The target is a Nudix hydrolase domain-containing protein from the Terrabacteria group, and the sequence used here may be just one domain of it. The binding site is a stretch of beta strands and neighbouring loops, offering aromatic side chains, polar groups and accessible backbone.

Target sequence: MTVKEIRVISICVFRHDDSILVFHGFDSVKGTPFYRPLGGAVEFGETTREAIEREIREELGLEADDLKLLGTLENIFLYEGEPGHEIVFVYDGRFKDDSVYRMESLTVCEDNGVTMKATWRNLDSFDDYHRLVPEELMSLLRDNG

The starting design is a helical minibinder of 77 residues: MTLAEEVQELARLDAAERARRSRELVRRILDAGEVNDPFVFITWFFQHVEEVPESPEKTAAFVSVVDAWKAEFARRQ

Co-folded model of the target and the binder:
């Protein structure tokens, strides 16, 4: 029996010109793609900033810099038909290694050795079908732009 | 055969054969030990078939594989 929980998540919006770095995911129940920034769950004993630093090192082998908290979001959603509930701390930041900004994509490594890609995607490209998640993220970015 | 080629082939099949072939594909993936989390699997698979042109047939094939993965993963628990 699965226990429903509220998770604390940190994400970091890395910007390059008019684009942000996102995962390109898919929801097979909705039949639509979605895009989200990199980050992950905050672990016991670490701050939301430390979670970003850790996740970026683990997943990309890179260092995040100039982290600034932009705000928090309450993300209540369905993914694959299952309810999710997250409190999301949203950071602005940059990569110390400038070469990242010349790459079309970055390789993201998961714990099990599986690799995925994160890509730069123009903020103007998101719409009702090409959704940027969490849902309120675009509004937060525009308020802080 | 790449994952994109597998999906293109599945997209050409009727629903019953697509489901059967999807289960076969999923067993190979899980036997290889590569992916044990629904979010990771679905994102990984989606990205590896992204080059296949969008169509209702592609969507049906993608969903068939995801359904097979969820069922087989649950059976192995």
């Amino acid at each position: 029996m699965t226990v429903k929980e509220i998770r604390v998540i940190s994400i970091c919006v890395f910007r390059h010109d008019d684009s942000i770095l996102v995962f390109h995911g898919f929801d097979s129940v909705k039949g639509t793609p979605f895009y989200r920034p990199l980050g992950g769950a905050v672990e016991f004993g670490e701050t939301t900033r430390e979670a970003i630093e850790r996740e970026i090192r683990e997943e990309l082998g890179l260092e995040a810099d100039d982290l600034k908290l932009l705000g928090t979001l309450e993300n209540i959603f369905l993914y694959e038909g299952e309810p999710g509930h997250e409190i999301v701390f949203v950071y602005d930041g940059r990569f110390k290694d400038d070469s990242v900004y010349r790459m079309e994509s970055l390789t993201v490594c998961e714990d099990n050795g599986v690799t995925m890609k994160a890509t730069w995607r123009n903020l103007d490209s998101f719409d009702d079908y090409h959704r940027l998640v969490p849902e309120e993220l675009m509004s937060l970015l525009r308020d802080n732009g | 055969m790449t994952l994109a080629e597998e999906v293109q082939e599945l997209a050409r099949l009727d629903a019953a054969e697509r489901a059967r072939r999807s289960r076969e594909l999923v067993r190979r993936i899980l036997d290889a030990g590569e992916v044990n989390d629904p979010f990771v699997f679905i994102t990984w698979f989606f990205q590896h078939v992204e080059e296949v042109p969008e169509s209702p047939e592609k969507t049906a094939a993608f969903v068939s594989v995801v359904d097979a993965w969820k069922a087989e993963f649950a059976r192995r628990q």

All structures and binding effects described here are computed predictions rather than measurements. Each candidate is built from, and compared with, the best design so far, called the reference.

The first candidate, p.Trp44Ile in the binder's third helix, ranks worse than the starting design. Isoleucine still rests against the target's Val114 and Met116, as tryptophan does. The partners are unchanged, so the smaller side chain may simply cover this hydrophobic patch less well.

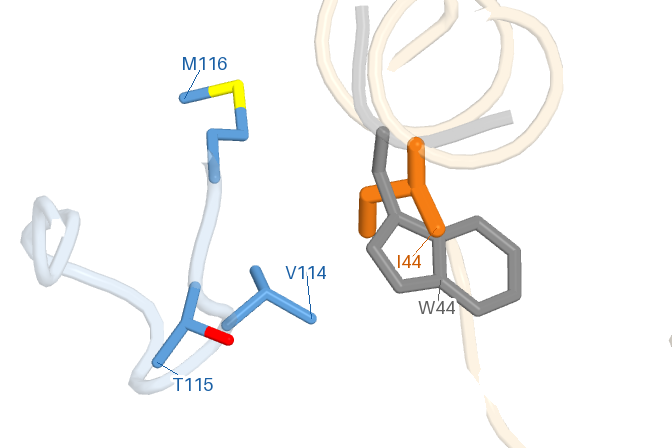
The p.Trp44Ile mutation, with the old side chain in gray, the new one in orange, and target Val114, Thr115 and Met116 in blue. Dashes in these pictures mark polar contacts in a single prediction; the text follows the consensus of the predictions, so the two can differ.

Pairing p.Phe46Leu in helix 3 with p.Val66Tyr in helix 4 ranks far worse. In the reference, Phe46 lies across target His24, Gly25 and Phe26, while Val66 meets target Ser28. The candidate cannot be placed reliably on the target, and either mutation could be responsible.

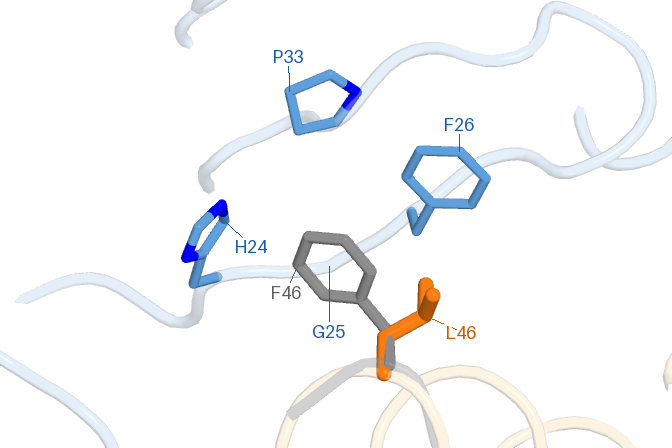
The p.Phe46Leu mutation, overlaid on the earlier design's pose, near target His24, Gly25 and Phe26.

On its own, p.Phe46Ile ranks about the same, so the reference stays. Isoleucine keeps target His24 and Phe26 but loses Gly25. Binder Ile42 and Thr59 gain contacts while Phe39 and Val40 give some up. An aromatic ring is apparently not essential at position 46.

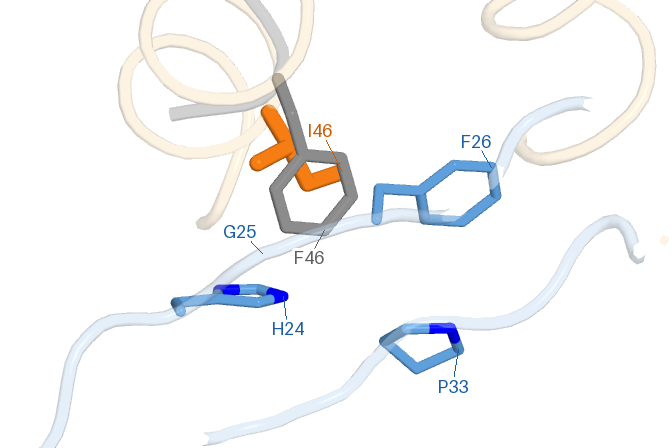
The p.Phe46Ile mutation beside target His24, Gly25, Phe26 and Pro33.

With p.Phe46Met and p.Val63Asn, the ranking is again about level, and neither is kept. Flexible methionine reaches the same target residues as phenylalanine, which may explain the tolerance. In helix 4, Val63 only grazes target Ser28, so little is lost when asparagine finds no lasting partner.

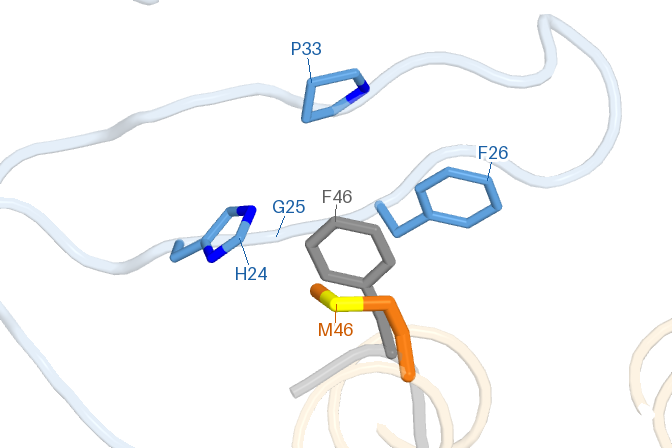
The p.Phe46Met mutation with target His24, Gly25, Phe26 and Pro33.

The combination of p.Ile42Phe and p.Phe62Leu ranks far worse. Ile42, in helix 3, normally leans on target Glu80, and Phe62, in helix 4, on target Phe26 and Ser28. One side chain grows as the other shrinks, but no dependable complex emerges to show which matters.

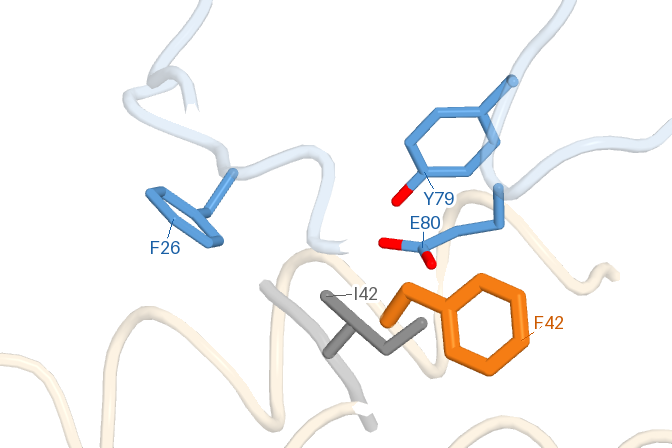
The p.Ile42Phe mutation near target Phe26, Tyr79 and Glu80.

A candidate carrying p.Trp44Leu and p.Glu50Asn also ranks far worse, and its placement is uncertain. It trims the side chain over target Val114 and Met116 and neutralizes the binder loop residue that hydrogen-bonds to target His24. The result fits a preference for bulk at position 44, without isolating it.

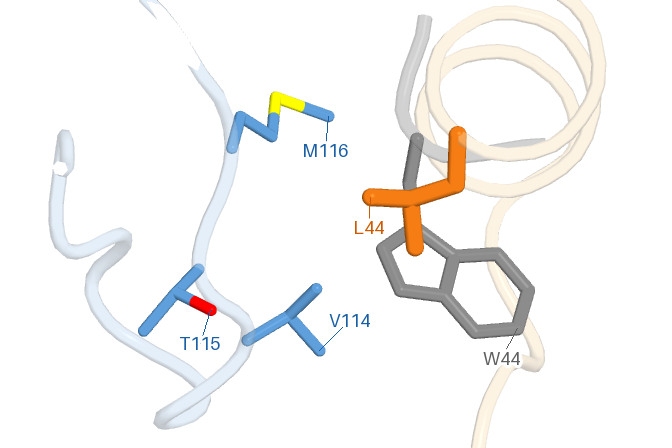
The p.Trp44Leu mutation beside target Val114, Thr115 and Met116.

Together, p.Ile42Lys and p.Phe46Tyr rank far worse. A lysine near target Glu80 might be expected to form a salt bridge, and tyrosine adds only a hydroxyl to the ring lying over target His24 to Phe26. Yet the prediction settles on no clear binding mode, leaving the cause open.

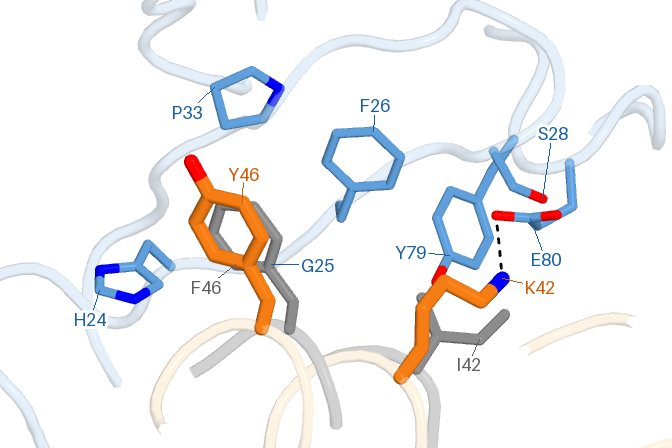
The p.Phe46Tyr and p.Ile42Lys mutations among target residues including His24, Phe26 and Glu80.

Combining p.Thr43Tyr with p.Glu50Gly ranks far worse, again without a trustworthy complex. Thr43, in helix 3, sits against target Met116, where tyrosine may be too large. Glycine, meanwhile, removes the side chain that reaches target His24 and could loosen the binder's loop.

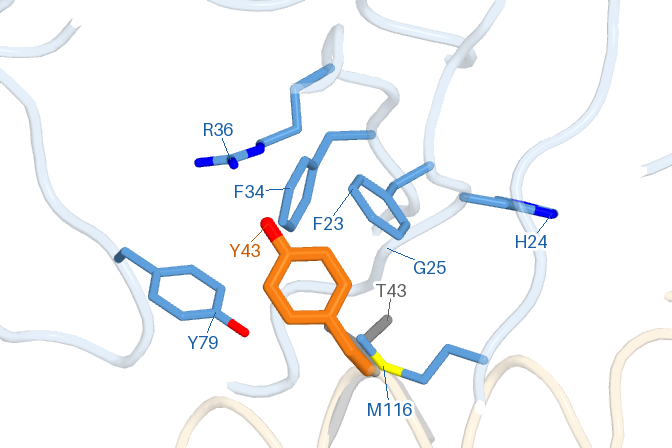
The p.Thr43Tyr mutation among target residues including Phe23, Tyr79 and Met116.

The single mutation p.His48Tyr, in helix 3, ranks worse. Histidine only brushes target Thr115, and tyrosine makes no stable contact. The effect seems indirect: binder Phe39 loses target Phe34 and Arg36, and binder Val40 loses target Glu110. Those same losses occur in candidates that rank level, however, so they are an incomplete explanation.

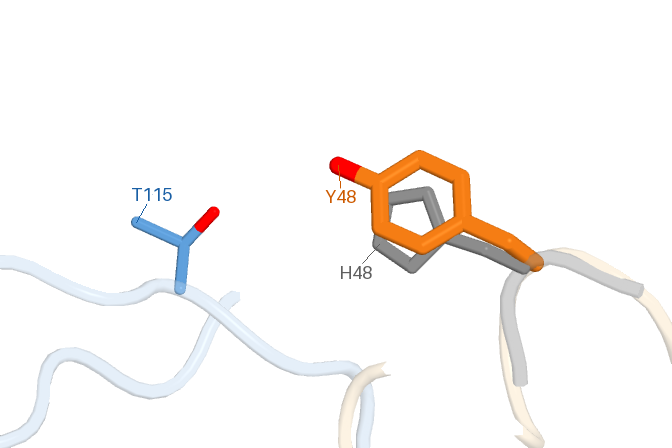
The p.His48Tyr mutation next to target Thr115.

In helix 4, p.Lys70Arg ranks worse. Arginine preserves the salt bridge to target Glu80 but not lysine's close packing against it. Binder Phe39 and Phe62 also slip from target Arg36 and Ser28, respectively. Shape appears to count here as well as charge.

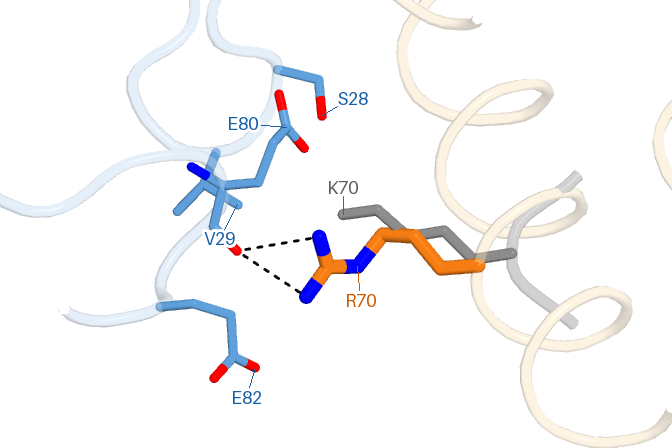
The p.Lys70Arg mutation with target Ser28, Val29, Glu80 and Glu82.

The helix 3 pair p.Phe39Tyr and p.Gln47Glu ranks far worse, with no reliable docking arrangement. In the reference, Phe39 nestles against target Phe34, Arg36 and Tyr79, and Gln47 hydrogen-bonds to the backbone of target His24 and Lys117. Glutamate lacks glutamine's hydrogen-bond donor, a plausible problem, though the new hydroxyl at position 39 could also contribute.

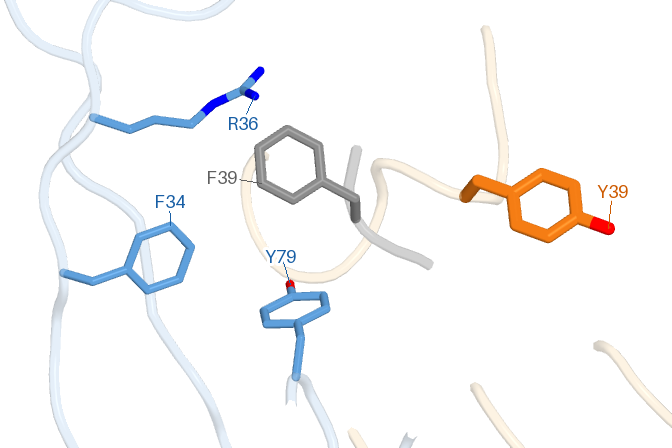
The p.Phe39Tyr mutation, overlaid on the earlier design's pose, near target Phe34, Arg36 and Tyr79.

With p.Glu34Thr and p.Phe39Arg, the design ranks far better and becomes the reference. Binder loop residue 34 trades a backbone hydrogen bond to target Asn112 for a glancing contact with Val114, and Arg39 holds none of phenylalanine's contacts. Elsewhere, binder Ile42, Thr43 and Phe46 gain target Phe26, Phe23 and Pro33, respectively, while binder Val40, Trp44 and Phe62 lose target Glu110, Met116 and Ser28. Helix 3 may be settling into a more favorable position, but the local contacts do not explain the gain, and neither mutation can be credited alone.

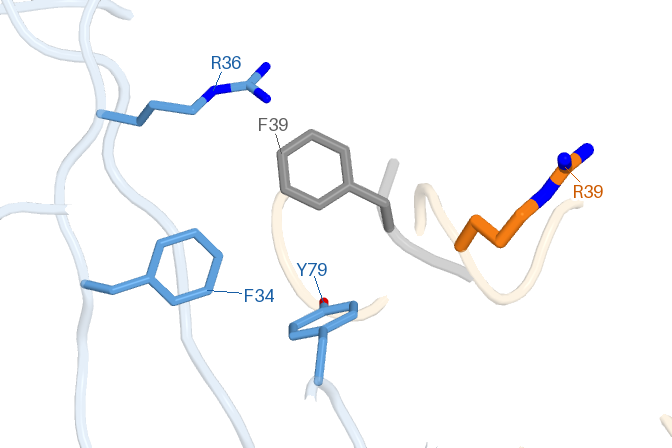
The p.Phe39Arg mutation with target Phe34, Arg36 and Tyr79.

On this new background, the loop mutations p.Val35Tyr and p.Glu50Asp rank far worse. Tyrosine makes fuller contact with target Val114 than valine does, but aspartate loses glutamate's hydrogen bond to target His24, probably because it is shorter. Binder Ile42 and Gln47 also lose packing, and binder Glu54 loses its hydrogen bond to target His130.

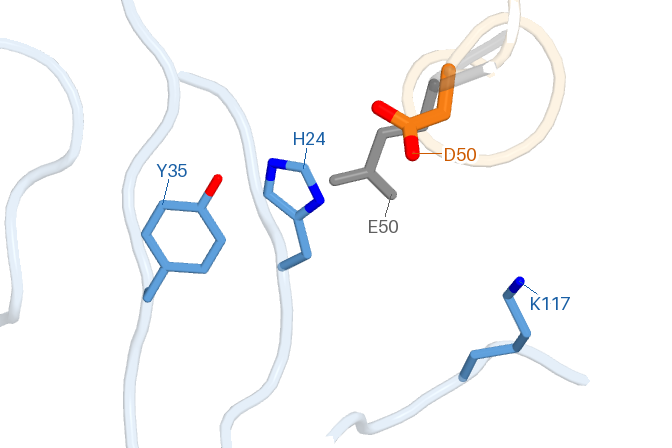
The p.Glu50Asp mutation near target His24, Tyr35 and Lys117.

The candidate with p.Glu54Ile and p.Phe62Met ranks worse. In a binder loop, Ile54 lies against target Tyr129 instead of hydrogen-bonding to His130, while Met62 retains target Phe26. Losing the polar interaction is a reasonable suspect, although the mutations are not tested separately.

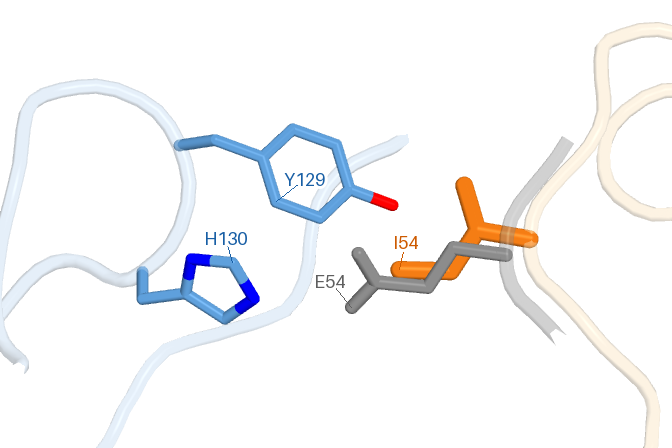
The p.Glu54Ile mutation beside target Tyr129 and His130.

Introducing p.Gln47Asp and p.Val63His ranks far worse and leaves the complex unresolved. Aspartate has neither the reach nor the donor group that glutamine offers the backbone of target His24 and Lys117. Histidine may also crowd target Ser28, which Val63 now rests against in the reference.

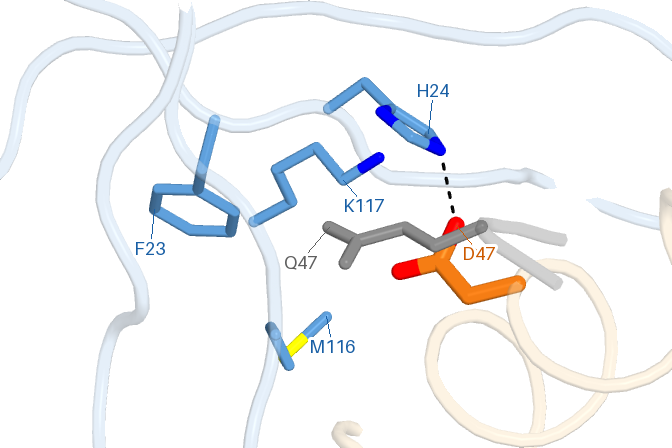
The p.Gln47Asp mutation with target Phe23, His24, Met116 and Lys117.

When p.Glu50Gln accompanies p.Thr59Ile, the candidate ranks far worse. Gln50 keeps the hydrogen bond to target His24 but loses the packing, and residue 59, in helix 4, shifts from target Gly31 to Phe26. Binder Gln47 also loses its packing against His24, and Glu54 lets go of target His130. Keeping the hydrogen bond at position 50 evidently does not guarantee the surrounding network.

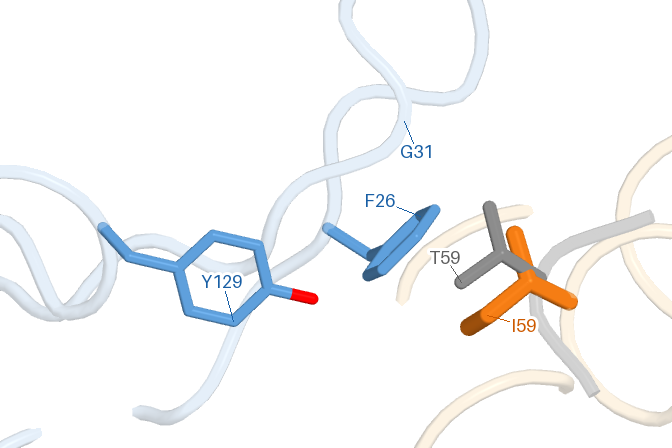
The p.Thr59Ile mutation near target Phe26, Gly31 and Tyr129.

The single mutation p.Thr43Asn ranks better and is carried forward. Threonine contacts target Phe23 and Met116; asparagine keeps Phe23, exchanges Met116 for Gly25 and hydrogen-bonds to the backbone of Phe26. Its small amide seems well suited to this strand's accessible backbone. Binder Trp44 also regains target Met116, and Val35 closes onto target Val114.

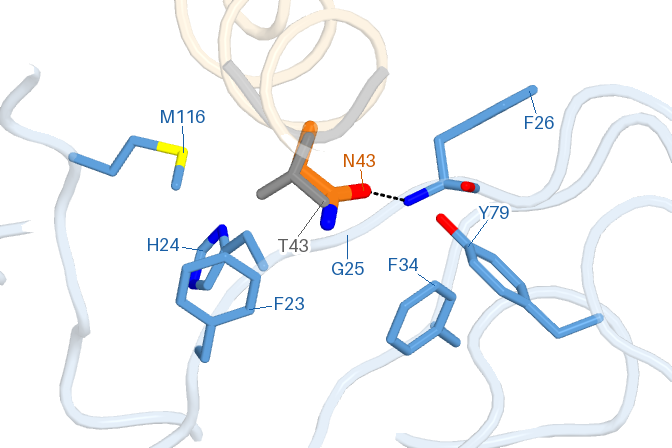
The p.Thr43Asn mutation among target residues including Phe23, Gly25, Phe26 and Met116.

Adding p.Met1Arg and p.Phe62Ile ranks better, and both join the reference. The binder's first residue has no persistent target contact in either form, and Ile62 meets target Phe26 just as phenylalanine does. The contacts reveal neither the reason for the gain nor which mutation supplies it.

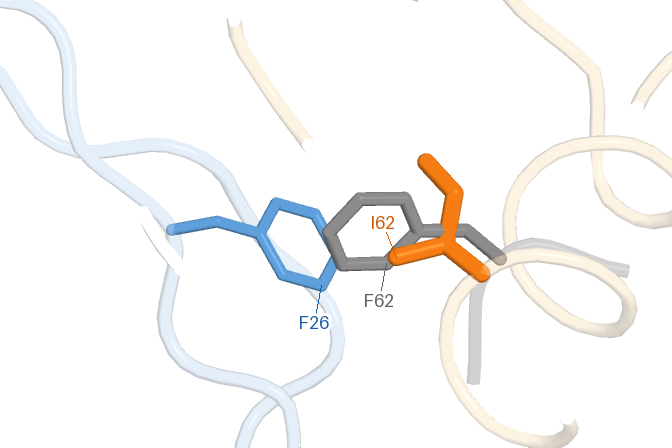
The p.Phe62Ile mutation beside target Phe26.

The best design overall carries p.Met1Arg, p.Glu34Thr, p.Phe39Arg, p.Thr43Asn and p.Phe62Ile. It ranks far better than the start, and its interface is predicted with confidence.

Final sequence: RTLAEEVQELARLDAAERARRSRELVRRILDAGTVNDPRVFINWFFQHVEEVPESPEKTAAIVSVVDAWKAEFARRQ

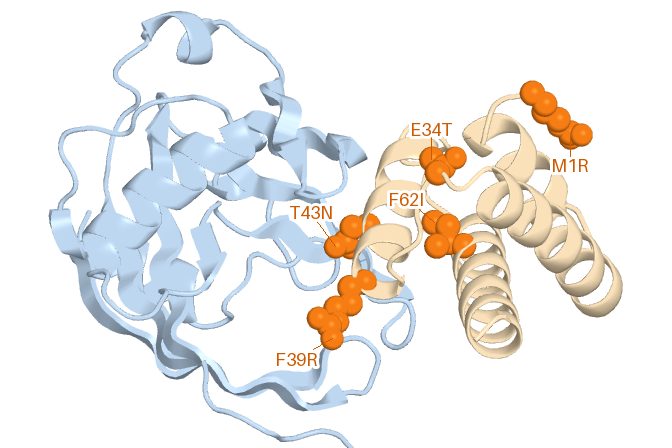
The final complex, with the target in pale blue, the binder in pale orange and side chains that differ from the start as orange spheres.

Against this target, the predictions favor an interface centred on binder helix 3, with amides at positions 43 and 47 bonding to strand backbone. Asn43 is the one improvement traced to a single mutation. They also favor a large Trp44 over target Val114 and Met116, and a hydrophobic residue at position 46, where phenylalanine, isoleucine and methionine fare similarly. Binder Ile42 and Ile62 contact target Phe26, while binder Glu50, Glu54 and Lys70 pair with target His24, His130 and Glu80, respectively. Thr34 with Arg39, and Arg1 with Ile62, are supported only as pairs.

The predictions argue directly against isoleucine at binder position 44, tyrosine at 48 and arginine at 70. More tentatively, because the evidence comes from paired mutations, they discourage acids at 47, tyrosine at 43, phenylalanine or lysine at 42, and replacing the glutamates at 50 and 54.